User: Which surface does this nanobody cover on its target, an ArnR1-like winged helix-turn-helix domain-containing protein from unclassified Nitrososphaerota?

Target: MKDKKLKIHQEPNTKQIIHKKRQPKRIDLSIISRLLQSLYYNSGIKKTKIAIKCNLSYDKCVLYLNWLEMMELIERQKDEDGFETIVLSQRGSELYKRKLGDN

Starting nanobody: QVQLQESGGGLVQAGGSLRLSCTTSGFTFSNIVLSWFRQAPGEEREFVGAIAWRTGKTYYADSVKGRFTISRDNAKNTFYLQMNSLKTEDTAVYYCAANALYISSSGYAVLDEYWGQGTQVTVSS

Expert: It covers a helical patch around target Trp67, Met70 and Met71, plus a largely basic loop from Arg22 to Ile27. Every structure and binding effect here is a computed judgment of a modelled interface, not a measurement. Numbering runs sequentially along each chain, without an antibody scheme.

User: Binder Val33, in CDR1, rests against target Met70 and Met71. Does Val33Tyr tend to improve or spoil predicted binding?

Expert: It is predicted to spoil it badly, so the start remains the running best. No reliable placement of the binder emerges. The ring is probably too large for the space beside the methionines.

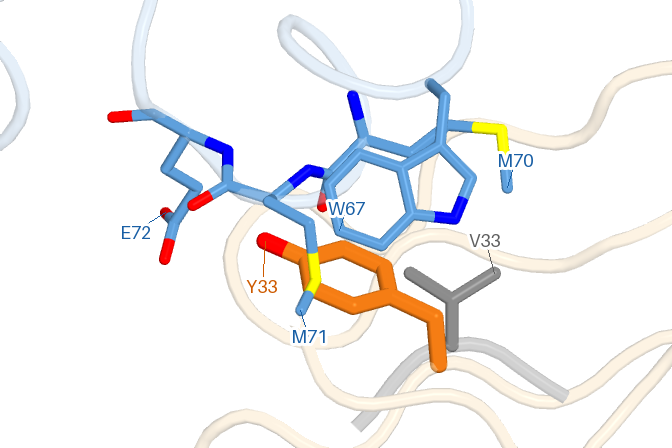
Val33Tyr is overlaid on the earlier pose, with the old side chain gray, the new one orange, and target Trp67, Met70 and Met71 blue. These views use one predicted model apiece and draw its polar contacts as dashes; some don't hold up in repeat predictions, and the text doesn't count them.

User: Binder Asn99, in CDR3, lies against target Trp67. If we make Asn99Ser, do we lose predicted affinity?

Expert: No, we are predicted to gain it, and this becomes the running best. Serine still meets target Trp67, in a shifted pose. A smaller side chain may let the loop settle more comfortably against the ring.

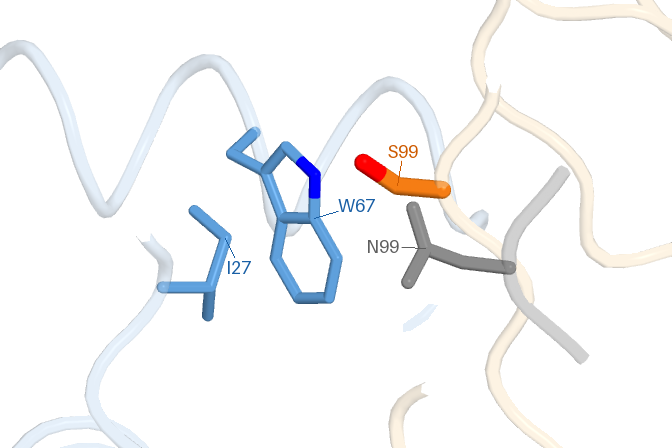
Asn99Ser is shown with target Ile27 and Trp67.

User: Next door, binder Ala100 has no lasting target contact. Does Ala100Ser leave modelled affinity intact?

Expert: Modelled affinity actually increases, and the swap is carried forward. Serine only grazes target Met71, but as the pose adjusts, binder Ser99 gains a hydrogen bond to target Trp67 and binder Asn31 reaches target Arg91. The benefit therefore looks indirect.

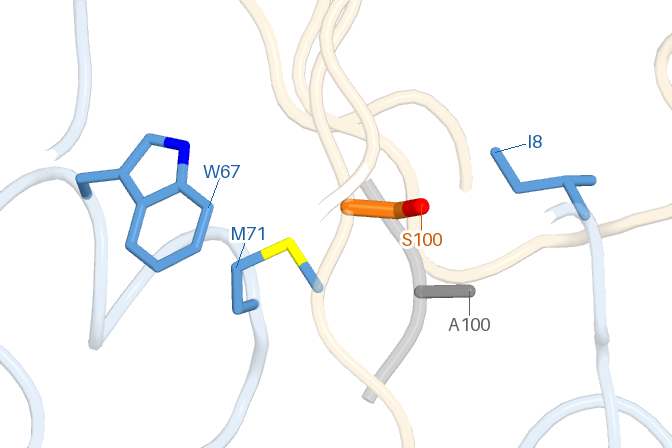
Ala100Ser is shown with target Ile8, Trp67 and Met71.

User: Binder Tyr108, in CDR3, brushes target Lys99. Is Tyr108Arg expected to improve or spoil binding?

Expert: It is expected to spoil it, and the running best stands. The pose moves, and arginine just skims target Asp102. A positive charge near target Lys99 may be unwelcome, though such faint contacts explain little.

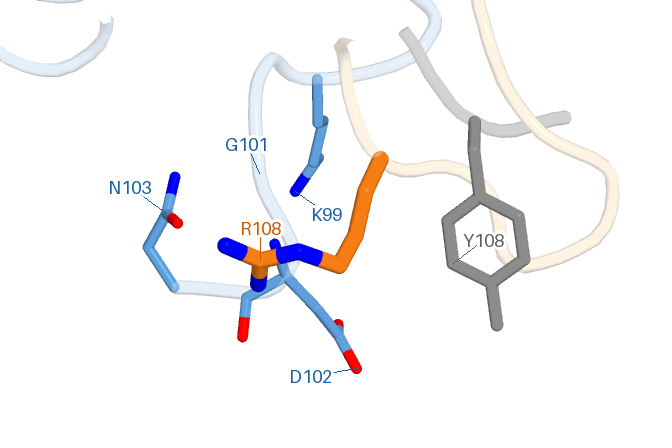
Tyr108Arg appears with target Lys99 and Asp102.

User: Binder Glu113, in CDR3, lies along target Arg26 and hydrogen-bonds to the backbone of target Ile27. Does Glu113Asp cost us computed affinity?

Expert: Yes, computed affinity falls, so glutamate stays. Aspartate forms a salt bridge and a backbone hydrogen bond with target Arg26, but the pose shifts and binder Ser99 loses its bond to target Trp67. The shorter acid may reach the loop only at the expense of the fit elsewhere.

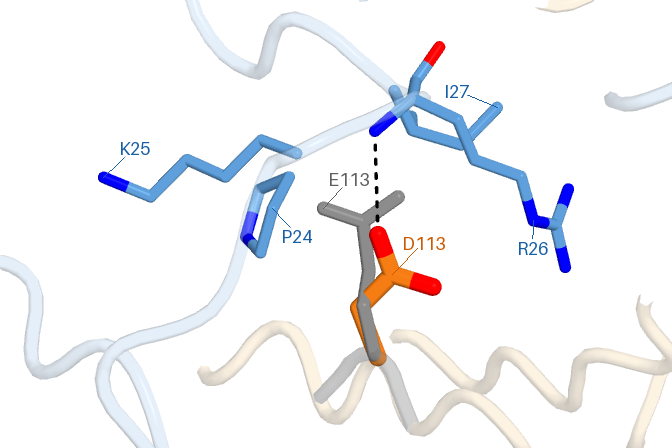
Glu113Asp is overlaid on the new pose, with target Arg26 and Ile27.

User: Binder Ser99 now sits against target Trp67 and hydrogen-bonds to both it and target Arg26. Does Ser99Gln leave predicted affinity intact?

Expert: No, predicted affinity drops sharply, and serine stays. Glutamine keeps both interactions with target Trp67 but not the bond to Arg26, and the shifted pose parts binder Val33 from that tryptophan. With serine also ahead of asparagine, this site seems short of room.

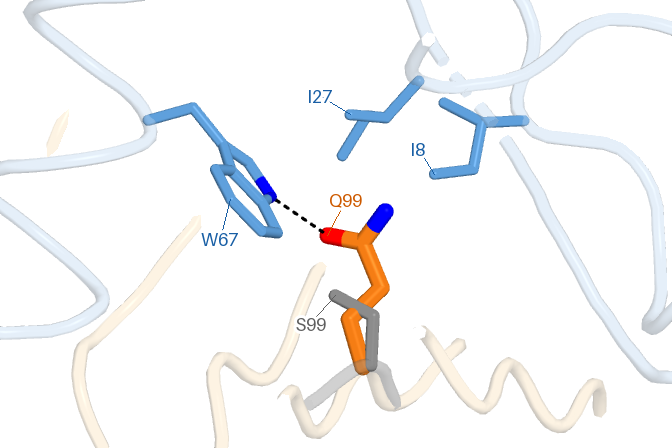
Ser99Gln is overlaid on the new pose, with target Ile8, Ile27 and Trp67.

User: Back at binder Glu113, which holds target Arg26 and the Ile27 backbone, does Glu113Gln improve or spoil modelled binding?

Expert: It spoils modelled binding severely and is dropped. The binder takes a different pose, where glutamine touches target Ile27 without the hydrogen bond. Glutamine has glutamate's length and aspartate has its charge, so this basic loop apparently favors having both.

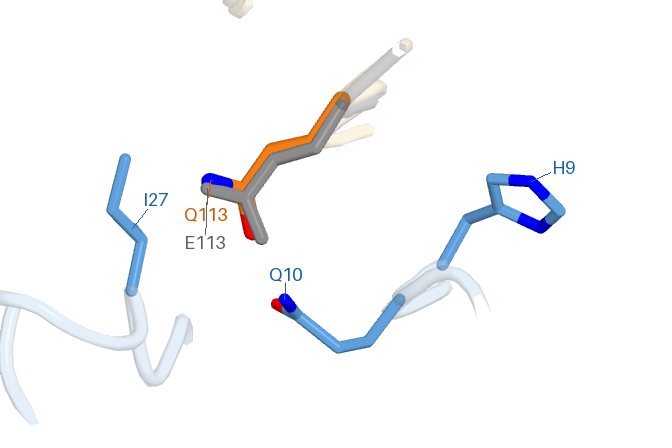
Glu113Gln is overlaid on the new pose, with target His9, Gln10 and Ile27.

User: Binder Gly26, in CDR1, makes no consistent contact with the target. If we make Gly26Tyr, do we lose predicted affinity?

Expert: No, predicted affinity is about the same, and the running best keeps glycine. The pose shifts, but tyrosine finds no stable partner either, so its bulk presumably lies outside the interface.

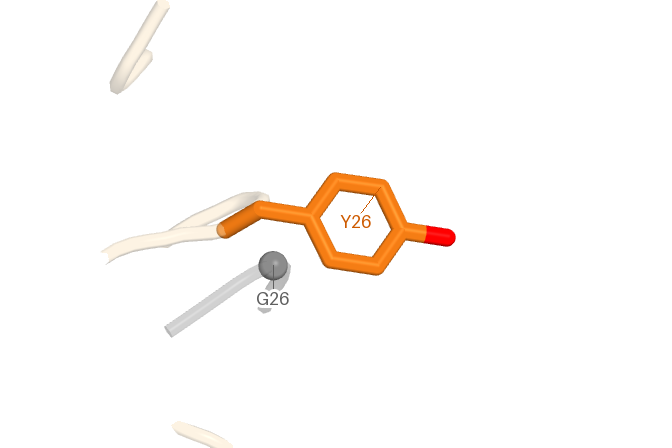
Gly26Tyr is shown with no target residue close enough to draw.

User: In CDR3, binder Tyr108 grazes target Lys99, while binder Asp112 has no regular partner. Does Tyr108Arg+Asp112Glu leave computed affinity intact?

Expert: Computed affinity actually rises, and both swaps join the running best. Neither new residue holds the target steadily. In the shifted pose, binder Glu113 gains target Lys25 and binder Asn31 leaves target Arg91, which hardly explains the gain. Tyr108Arg alone does worse, so Asp112Glu seems to help in its company, but its effect alone is unknown.

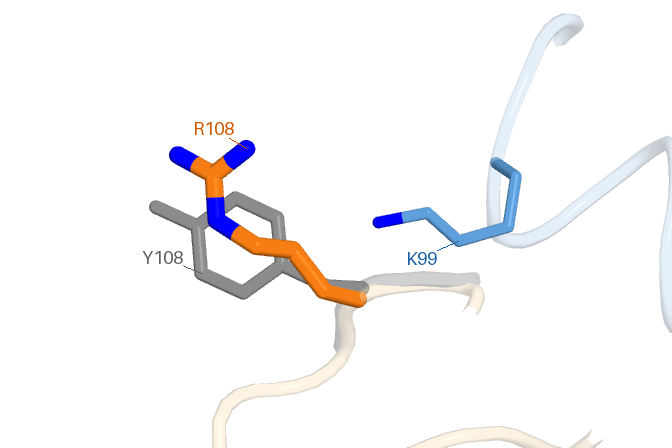
Tyr108Arg, from the paired swap, is shown with target Lys99.

User: Binder Asn31, in CDR1, leans on target Met71. Is Asn31Asp predicted to help or harm binding?

Expert: It is predicted to harm it, so asparagine stays. Aspartate forms a salt bridge with target Arg91 but also sits near target Glu72, where repulsion may outweigh the attraction. Elsewhere, binder Tyr59 loses its packing against target Glu69 and its hydrogen bond to target Arg76.

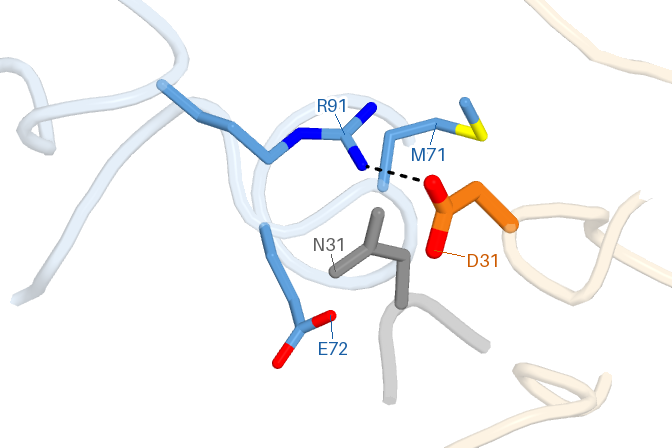
Asn31Asp appears with target Met71, Glu72 and Arg91.

User: Binder Leu101, in CDR3, nestles against target Trp67 and Leu95. With Leu101Phe, do we lose modelled affinity?

Expert: Yes, modelled affinity falls steeply, and leucine stays. Phenylalanine keeps both partners and adds target Leu73, but the pose moves. Target Trp67 loses its contact with binder Val33 and its hydrogen bond with binder Ser99. The larger ring probably wedges its neighbors out of place.

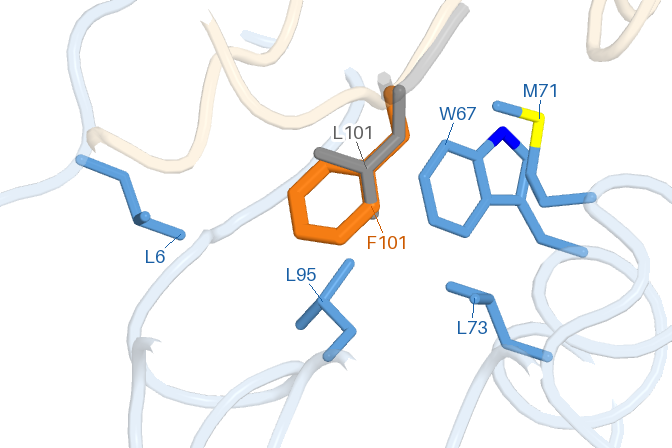
Leu101Phe is overlaid on the new pose, with target Trp67, Leu73 and Leu95.

User: Binder Ser99 touches and hydrogen-bonds to target Trp67, while binder Arg108 has no firm contact. Does predicted affinity survive Ser99Phe+Arg108Gly?

Expert: No, predicted affinity drops a long way, and neither swap is kept. The design has no dependable pose. Crowding at binder position 99 would fit the earlier results, but glycine could also loosen CDR3, and the two effects cannot be separated.

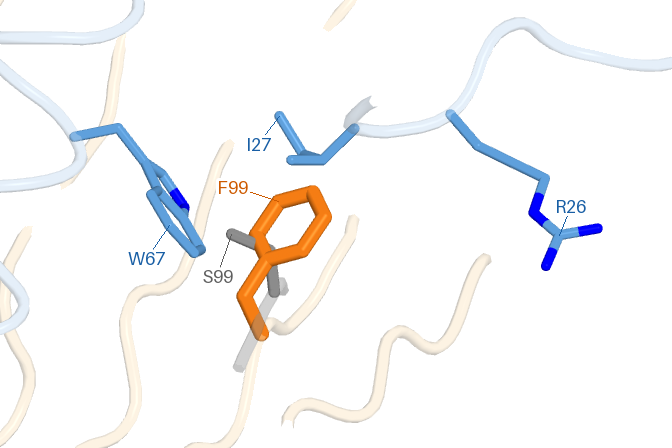
Ser99Phe, from the paired swap, is shown with target Arg26, Ile27 and Trp67.

User: Binder Tyr59, in CDR2, lies across target Asn66, Glu69 and Met70, hydrogen-bonding to Glu69 and Arg76. Does Tyr59Asn tend to improve or spoil computed binding?

Expert: It tends to spoil computed binding, so tyrosine stays. Asparagine retains only target Asn66. In the shifted pose, binder Lys57 forms a salt bridge with target Glu69, but that apparently cannot replace a broad ring with a far-reaching hydroxyl.

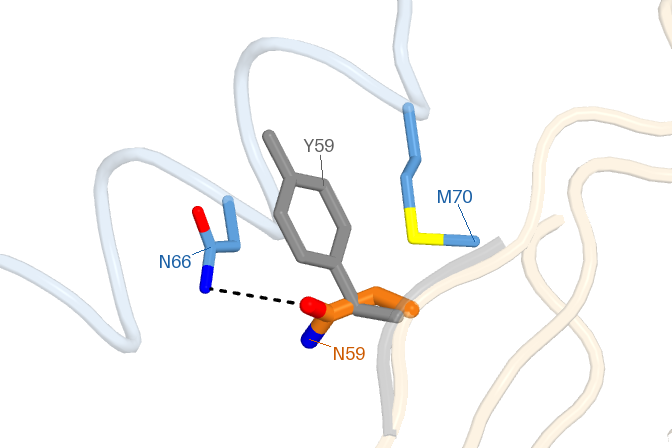
Tyr59Asn is overlaid on the new pose, with target Asn66 and Met70.

User: Binder Trp53, in CDR2, has no persistent target contact. If we make Trp53Arg, do we lose predicted affinity?

Expert: No, the prediction is a gain, making this the running best. Arginine has no steady partner either. Binder Asn31 regains target Arg91, while binder Leu101 leaves target Trp67. These contacts offer no clear reason for the improvement.

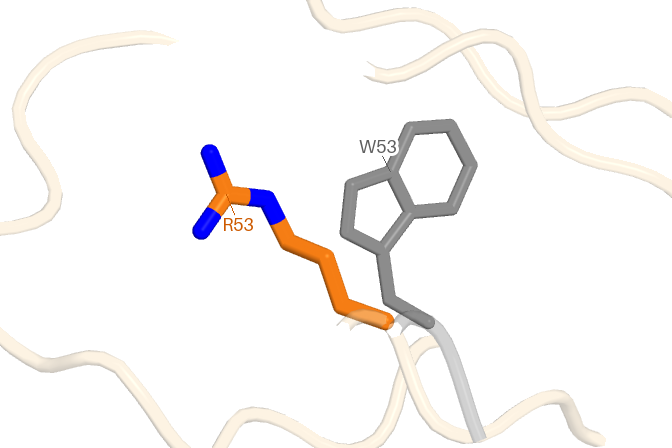
Trp53Arg is shown with no target residue near enough to draw.

User: Binder Leu111, in CDR3, sits among target Ile27, Leu29 and Trp67. Does Leu111His leave modelled affinity intact?

Expert: No, modelled affinity drops heavily, and leucine stays. Histidine keeps target Leu29 and Trp67 but loses Ile27. Binder Leu101 gains contacts, while binder Asn31, Thr55 and Tyr59 lose some. A polar ring likely suits this greasy cluster poorly.

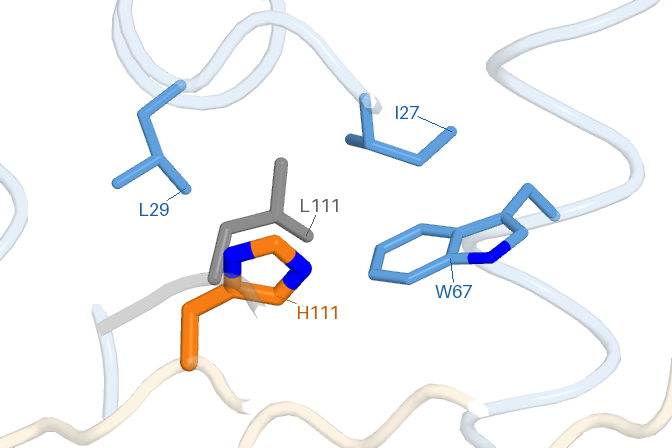
Leu111His appears with target Ile27, Leu29 and Trp67.

User: Binder Val33 meets target Trp67, Met70 and Met71. Binder Tyr59 covers target Asn66 and Met70 and hydrogen-bonds to Glu69 and Arg76. Is Val33Ile+Tyr59Trp expected to improve or spoil binding?

Expert: It is expected to spoil it greatly, and neither swap is kept. No trustworthy pose results. Both swaps add bulk around target Met70, and tryptophan also lacks the hydroxyl, so either or both could be responsible.

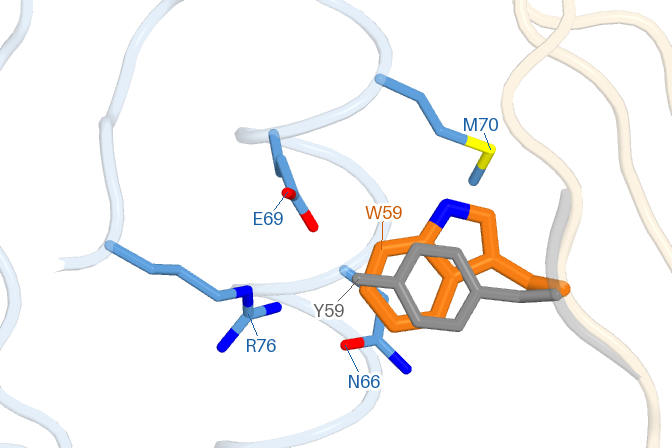
Tyr59Trp is overlaid on the earlier pose, with target Asn66, Glu69, Met70 and Arg76.

User: Binder Ser35, in CDR1, only just reaches target Arg26. If we make Ser35Leu, do we lose computed affinity?

Expert: Yes, computed affinity falls sharply, so serine stays. Leucine makes no stable target contact, and as the pose shifts, target Arg26 loses its packing with binder Phe37 and its backbone bond with binder Glu113. The added bulk may disturb the binder face that receives this loop.

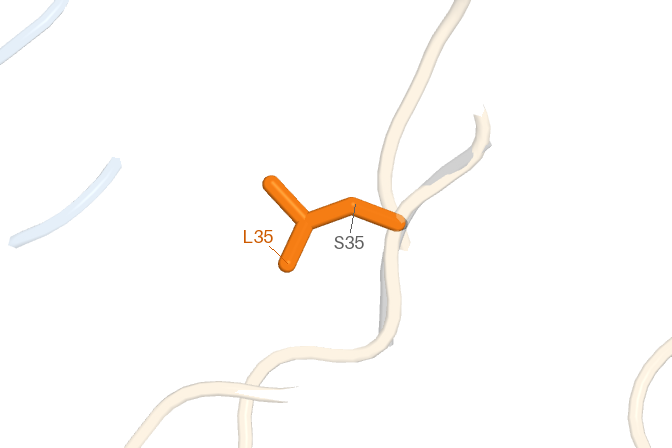
Ser35Leu is overlaid on the new pose, with no target residue close enough to draw.

User: Which design is best overall?

Expert: The one carrying Trp53Arg+Asn99Ser+Ala100Ser+Tyr108Arg+Asp112Glu. It is predicted to bind far better than the start, with a confidently modelled interface.

Its sequence is: QVQLQESGGGLVQAGGSLRLSCTTSGFTFSNIVLSWFRQAPGEEREFVGAIARRTGKTYYADSVKGRFTISRDNAKNTFYLQMNSLKTEDTAVYYCAASSLYISSSGRAVLEEYWGQGTQVTVSS

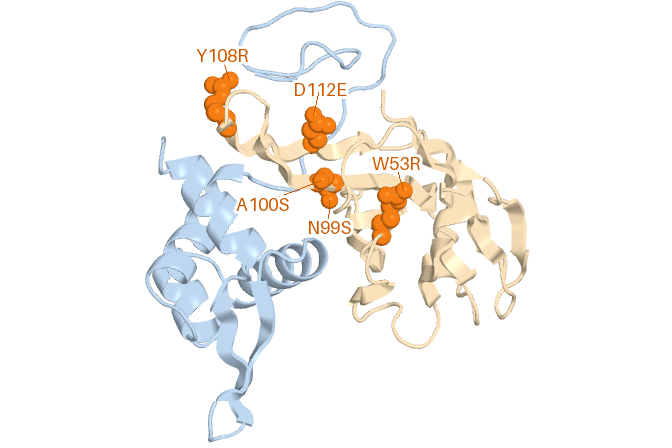
The whole final complex shows the target in pale blue and the binder in pale orange, with side chains changed from the start as orange spheres.

User: What does this target want from a binder?

Expert: The predictions favor a close, uncrowded fit around target Trp67, Met70 and Met71. On the binder, that means compact Val33, a small hydrogen-bonding serine at 99, and leucines at 101 and 111, facing target Leu95 and the Ile27, Leu29 and Trp67 cluster respectively. Binder Tyr59 supplies a ring for target Met70 and hydrogen bonds to Glu69 and Arg76. Binder Glu113 supplies the charge and reach for the target's Arg26 loop, and neutral binder Asn31 suits the spot between target Glu72 and Arg91.

The predictions also favor binder Ser100, Arg53, and Arg108 paired with Glu112, although these have little direct contact. They advise against large side chains at binder positions 33, 35 and 99, an aromatic ring at 101, a polar ring at 111, an acid at 31, a short side chain at 59, and shortening or neutralizing Glu113, even where the swap offers a new contact or salt bridge.